A tryptophan on a helix marks this site on 4a-hydroxytetrahydrobiopterin dehydratase from Chloroflexota, beside the open edge of a strand. An 84-residue minibinder pairs its first strand with that edge and rests its second helix against the target's helix. The structures and binding effects here are model predictions, so experiments might show something different.

Target sequence: MSDVLLDHDQVRALLDEAGLTAWKVVENALERTFATEGWPTSLLLTNAIGYICEAAWHHADIHVSYNRVVVHLTTHSAGGITMKDVELARKIEEITMWRPAEGAALSGIQRPFVS

Starting binder: SRYGVVEFEMSPDTRVRITDREVVITAPELDADDRASIRRNFAGAEIRIDGTVAIIPRKGISYYRAVRGANQFLLEYYLRELAR

This is the structural model for those sequences.
Amino acid sequence: MSDVLLDHDQVRALLDEAGLTAWKVVENALERTFATEGWPTSLLLTNAIGYICEAAWHHADIHVSYNRVVVHLTTHSAGGITMKDVELARKIEEITMWRPAEGAALSGIQRPFVS
Amino acid sequence: SRYGVVEFEMSPDTRVRITDREVVITAPELDADDRASIRRNFAGAEIRIDGTVAIIPRKGISYYRAVRGANQFLLEYYLRELAR
């Protein structure tokens, strides 16, 4: 059985429920644009995303520029967005945008880094 | 069809494109240090390389390994450019 396609209203509802406010629907894909402070950071972020995609066995299209990383998620075999894309978007966002909690032992980065 | 196309655009003239068939590296010039860097970061692969283009077939190279190899090559390239 192939993956079940989600329509755009279903996708938007899932993104809202998951708090994935930086992700949007563009044509037949989920899109996330990360702003970065320069080329080494863009490379570092892309390597992390590549790792996550490999572990998930679902691979993003990634366009890496000097100050920007753009990720597209779609399920090519289904011709659009499925739950695989939504679940992967959640994990990518969780890992890449994780910051220590207020009051935790880790202080976290104190300046803009990746957004 | 595309299965995780990754494109690195360091500049309009310096790019790496990863598809399910190959990795293509393009630059205005790939000097001896650049070519050595490519061979290290894609060790074990059949590499076709000249002064401006390297082509590495994807056979035997996972998505993540291709991304990592391109990433490391481009970081080394960037650092050499800064040292000039």

Each mutant is made from the incumbent, the best design so far, and compared with it. A swap is carried forward only when its mutant becomes the incumbent.

Problem: Is predicted binding gained or reduced with E9->R in the binder's first strand?

Solution: Neither; it is about unchanged, and the starting design stays. Arginine gives up the glutamate's hydrogen bond to target H63 but keeps the backbone pairing with target V64, suggesting that the side-chain bond is dispensable.

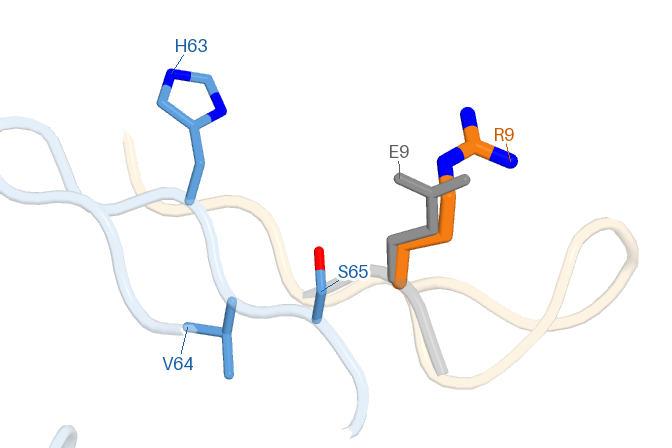
E9->R beside target H63, V64 and S65, with the old side chain gray, the new one orange and target residues blue. The close-ups each come from a single predicted structure, whose polar contacts are dashed; the description keeps to bonds found in a majority of the models.

Problem: Does G4->T, in the binder's opening loop, weaken or strengthen the modelled association?

Solution: It weakens it greatly. Glycine only grazes target H59, A60 and D61, yet with threonine the binder cannot be placed reliably. The loop may need glycine's small size or backbone freedom.

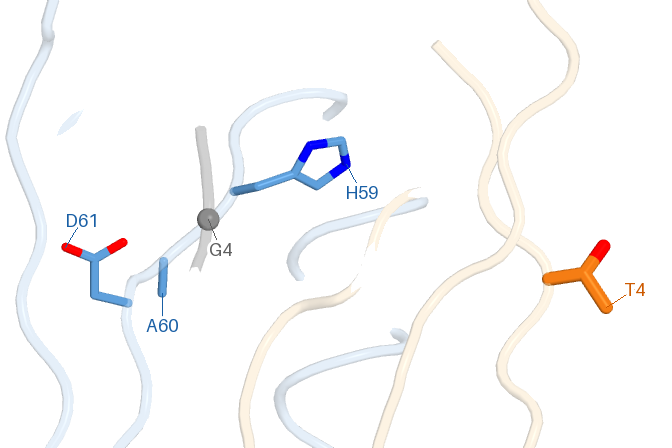
G4->T laid onto the earlier pose, near target H59, A60 and D61.

Problem: Is the Y63->T mutant, altered in the second helix, predicted to bind more strongly than the incumbent?

Solution: No, far more weakly. Tyrosine lies against target G50, C53 and H59 and hydrogen-bonds to the backbone of target A60. The mutant has no dependable binding position, plausibly because threonine is too short to fill that space.

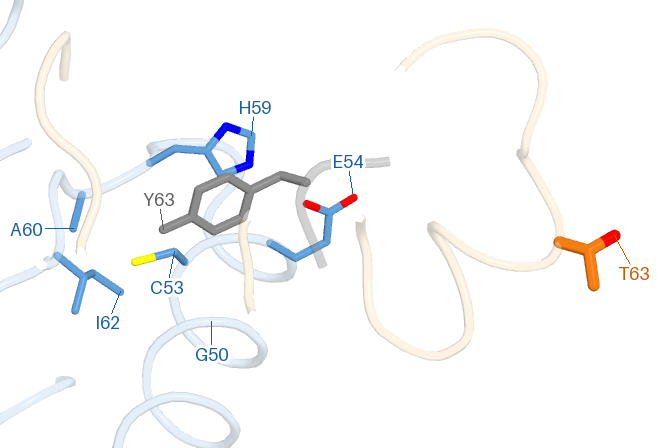
Y63->T laid onto the earlier pose, near target G50, C53, H59 and A60.

Problem: Is computed binding gained or reduced with E9->L?

Solution: Neither, so the swap is dropped. Backbone pairing with target V64 survives, while hydrogen bonds from this side chain to target H63 and from binder Y78 to target Y66 disappear. Position 9 seems not to need a charge.

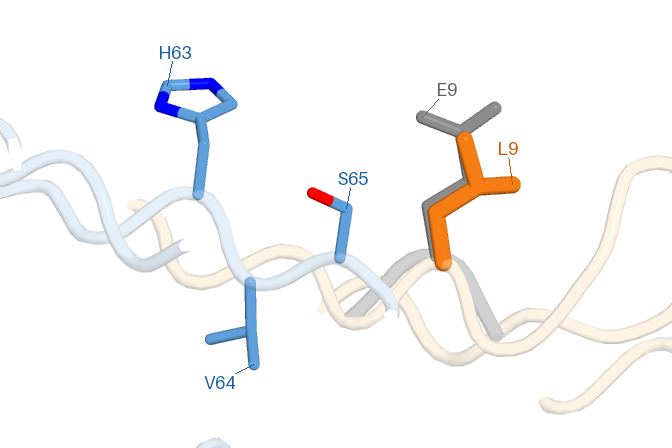
E9->L beside target H63, V64 and S65.

Problem: Does E7->H, in the first strand, weaken or strengthen the predicted association?

Solution: It strengthens it, and this mutant becomes the incumbent. Like glutamate, histidine pairs through its backbone with target I62 and V64 and leans on target H63. Elsewhere, binder Y64 gains a hydrogen bond to target N47, and binder Y63 loses contact with target G50. A ring may sit better against H63, though the local contacts do not explain the gain.

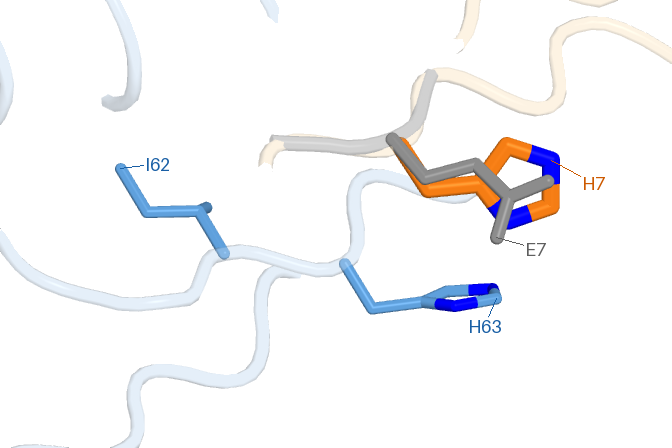
E7->H beside target I62 and H63.

Problem: Is Y63->N expected to give a stronger binder than the incumbent?

Solution: No, a weaker one. Asparagine merely brushes target H59, losing the contact with target C53 and the bond to target A60. A new salt bridge from binder R2 to target D61, among other shifts, apparently cannot make up for the missing ring.

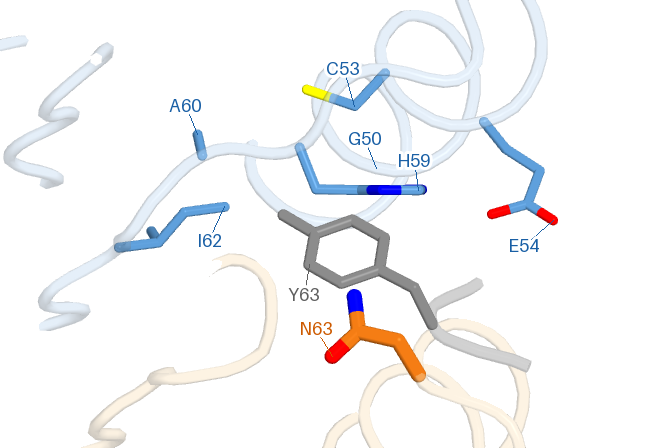
Y63->N beside target C53, H59 and A60.

Problem: Is modelled binding gained or reduced with V6->T in the first strand?

Solution: Reduced. Both residues touch target I62, but binder Y63 and Y64 lose their respective hydrogen bonds to target A60 and N47. Threonine resembles valine in shape, so the likely cost is a hydroxyl in a hydrophobic contact.

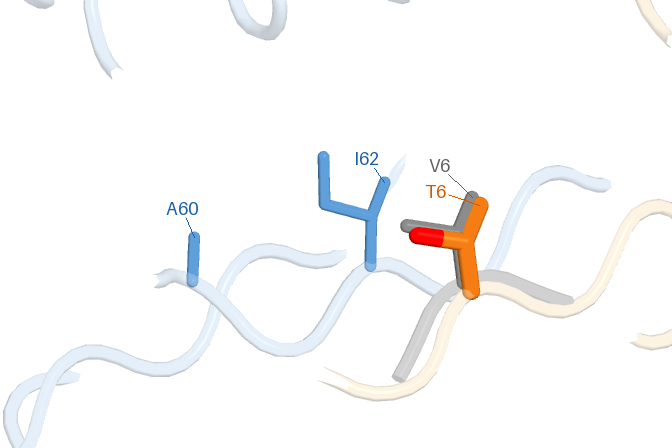
V6->T beside target A60 and I62.

Problem: Does Y63->R weaken or strengthen the computed association?

Solution: It weakens it. Arginine still reaches target H59 and bonds to the backbone of target A60, but misses target C53, while binder Y64 loses contact with target G50 and Y51. Reach alone seems a poor substitute for an aromatic face.

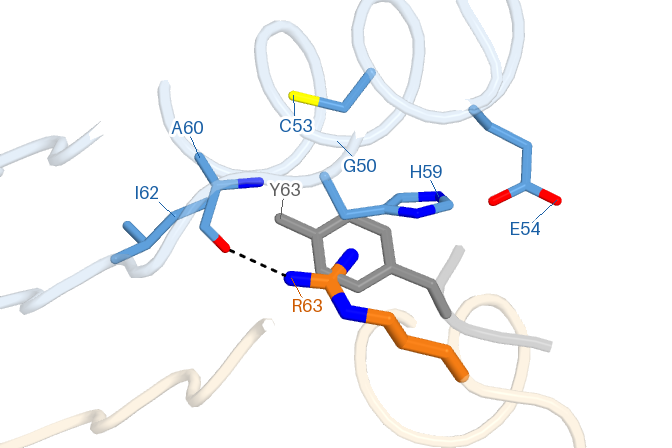
Y63->R beside target G50, C53, H59 and A60.

Problem: Is the E9->A mutant predicted to be a stronger binder than the incumbent?

Solution: No, weaker. In this incumbent, glutamate only pairs its backbone with target V64, and alanine does the same, so the contacts offer no explanation. Since arginine and leucine are tolerated in the starting design, a longer side chain may help support the strand.

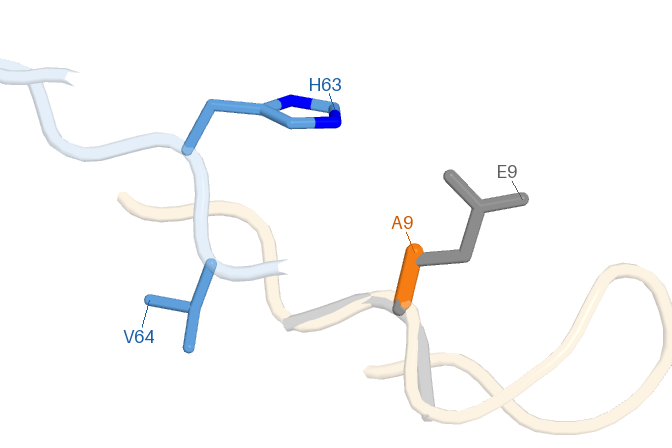
E9->A beside target H63 and V64.

Problem: Is predicted binding gained or reduced with R68->I in the second helix?

Solution: Greatly reduced. Arginine hardly meets target N47, whereas isoleucine presses against it, and N47 trades its hydrogen bond with binder Y64 for one with binder N71. Isoleucine may crowd N47 from this side, but the contacts leave the size of the loss unexplained.

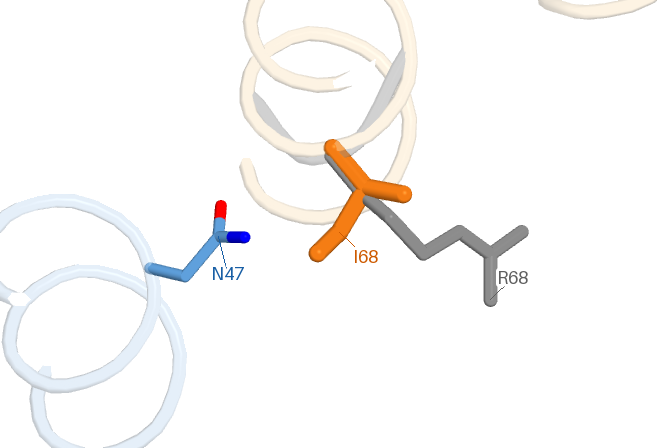
R68->I beside target N47.

Problem: Does Y64->F, in the second helix, weaken or strengthen the modelled association?

Solution: It does neither. Phenylalanine loses tyrosine's hydrogen bond and packing with target N47 but still covers target G50, Y51 and E54, and binder N71 picks up a bond to N47. The ring appears to matter more than its hydroxyl.

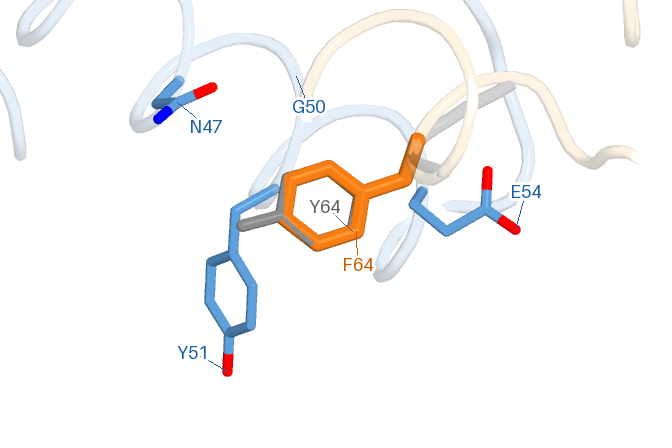
Y64->F beside target N47, G50, Y51 and E54.

Problem: Is V6->I expected to give a stronger binder than the incumbent?

Solution: No, a far weaker one. Valine nestles against target I62, while the isoleucine mutant cannot be positioned with any certainty. The space may be too tight for even one extra carbon.

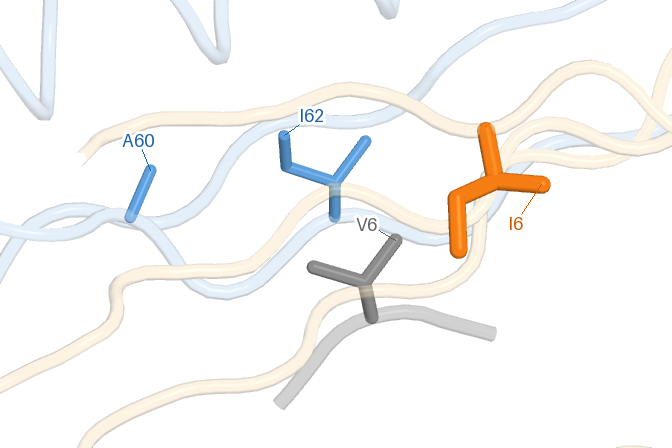
V6->I laid onto the earlier pose, near target A60 and I62.

Problem: Is computed binding gained or reduced with E9->P?

Solution: Sharply reduced. Position 9 stops pairing with target V64, and the binder shifts so that its V16 takes that role, while its V5 and V6 leave target I62. Proline has no backbone amide hydrogen to donate, which probably breaks the original strand pairing.

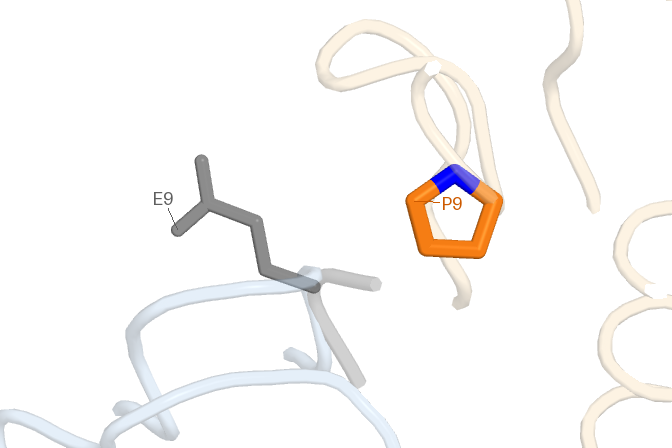
E9->P with the old binder laid onto the new pose, and no target residue near enough to draw.

Problem: Does M10->Q, in the first strand, weaken or strengthen the predicted association?

Solution: Neither. Glutamine lies against target W39 as methionine does, and adds a hydrogen bond to it. That bond may just offset the loss of a more hydrophobic cover for the tryptophan.

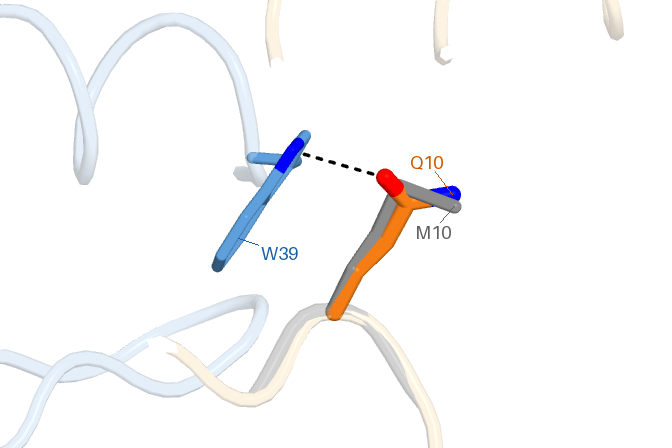
M10->Q beside target W39.

Problem: Is the R2->E mutant, altered in the opening loop, predicted to bind more strongly than the incumbent?

Solution: No, much more weakly. Arginine rests on target W57 in the incumbent, and the mutant finds no trustworthy placement. A negative charge may be repelled by nearby acidic residues such as target E54.

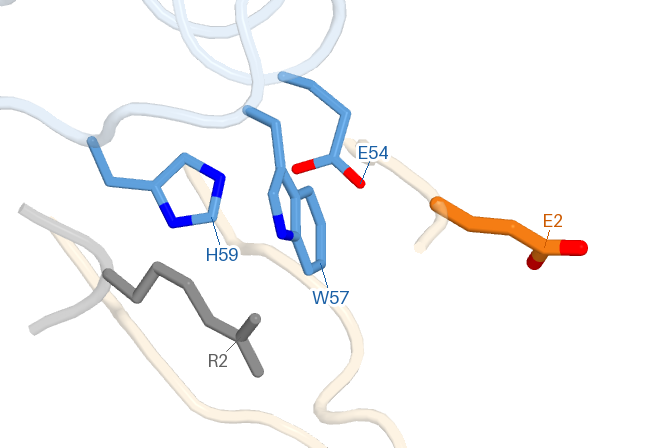
R2->E laid onto the earlier pose, near target E54, W57 and H59.

Problem: Is modelled binding gained or reduced with N71->V in the second helix?

Solution: Gained, and this mutant becomes the incumbent. Valine gives up asparagine's hydrogen bond to the backbone of target L43 but fits against both L43 and target N47. Binder V67 now meets target T46, binder L75 meets target P40, and the backbone of binder Y64 bonds to target E54. A compact, branched side chain seems to let the helices settle together.

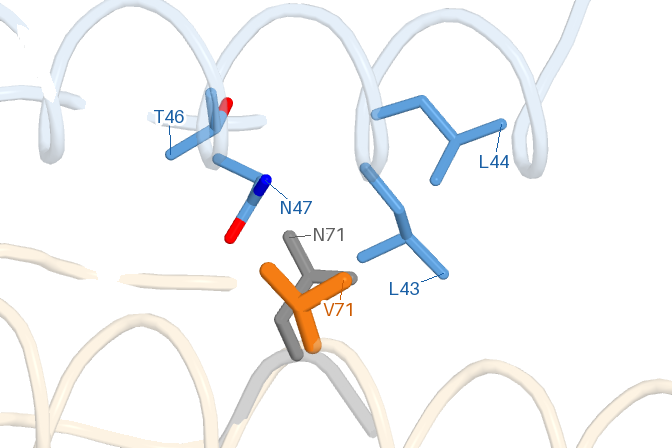
N71->V beside target L43, L44, T46 and N47.

Problem: Does V71->T weaken or strengthen the computed association?

Solution: It does neither, so valine stays. Threonine keeps the contacts with target L43 and N47 and adds a hydrogen bond to N47. Their shared shape probably counts for more here than polarity.

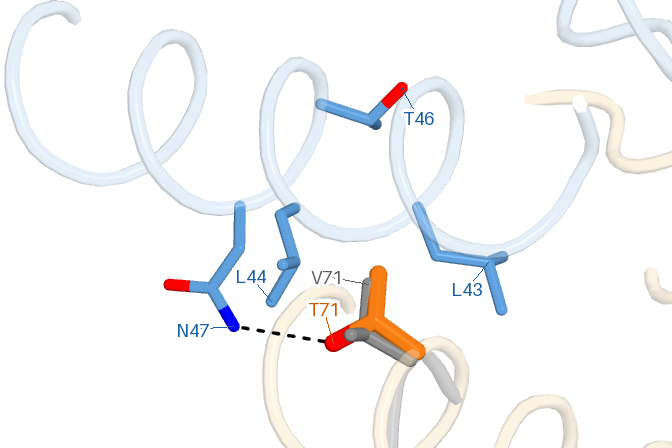
V71->T beside target L43, L44, T46 and N47.

Problem: Is L74->V, in the second helix, expected to give a stronger binder than the incumbent?

Solution: No, a roughly equivalent one. Valine still touches target W39 and L43. Changes elsewhere may cancel out: binder Y63 regains target C53, for example, while binder F8 loses target W39.

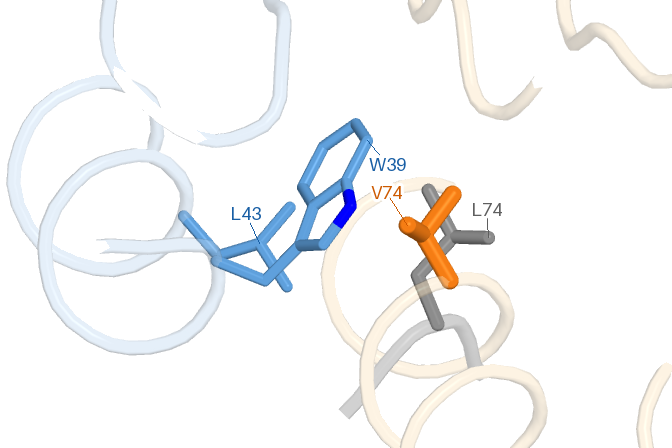
L74->V beside target W39 and L43.

Problem: Is predicted binding gained or reduced with R2->V?

Solution: Neither; it is about the same. In this incumbent, arginine only skims target D61 and H76, and valine makes no lasting contact. Arginine thus seems dispensable, which suggests that glutamate's penalty comes from its negative charge, although that swap is made in an earlier incumbent.

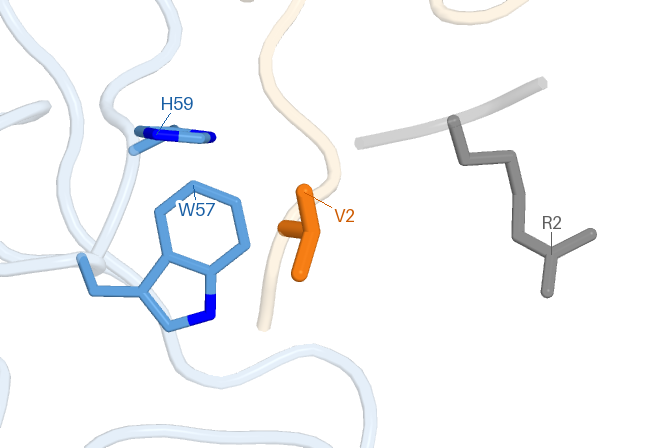
R2->V with the old binder laid onto the new pose, near target W57 and H59.

The best design overall carries E7->H and N71->V. It is predicted to bind far better than the start, with a confidently modelled interface.

Final binder: SRYGVVHFEMSPDTRVRITDREVVITAPELDADDRASIRRNFAGAEIRIDGTVAIIPRKGISYYRAVRGAVQFLLEYYLRELAR

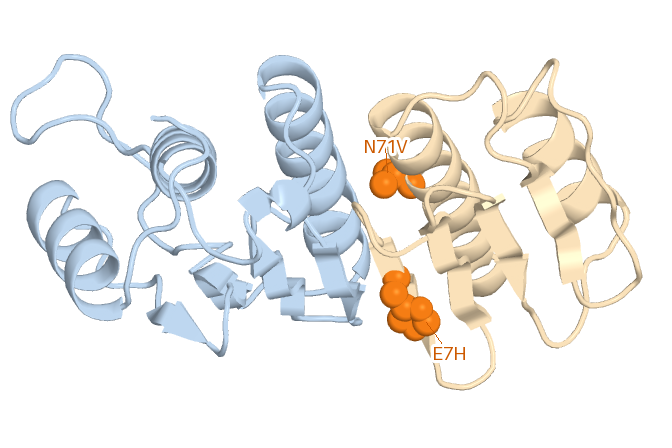
The final complex, with the target pale blue, the binder pale orange and the side chains from E7->H and N71->V as orange spheres.

The predictions favor a binder whose positions 5, 7 and 9 bond through their backbones to the target's strand edge, from D61 to V64. Along that stretch they prefer histidine to glutamate at 7, and valine at 6 to a larger or more polar residue. Position 9 accepts glutamate, arginine or leucine, but disfavors alanine and especially proline. In the opening loop, they favor keeping glycine at 4 and avoiding glutamate at 2.

Binder F8, M10, L74 and Y78 surround target W39, with glutamine tolerated at 10 and valine at 74; the two aromatics are untested. On the second helix, the predictions favor tyrosine at 63 over threonine, asparagine or arginine, an aromatic ring at 64, and arginine rather than isoleucine at 68. At 71 they favor a small branched residue, valine or threonine, fitted against target L43 and N47.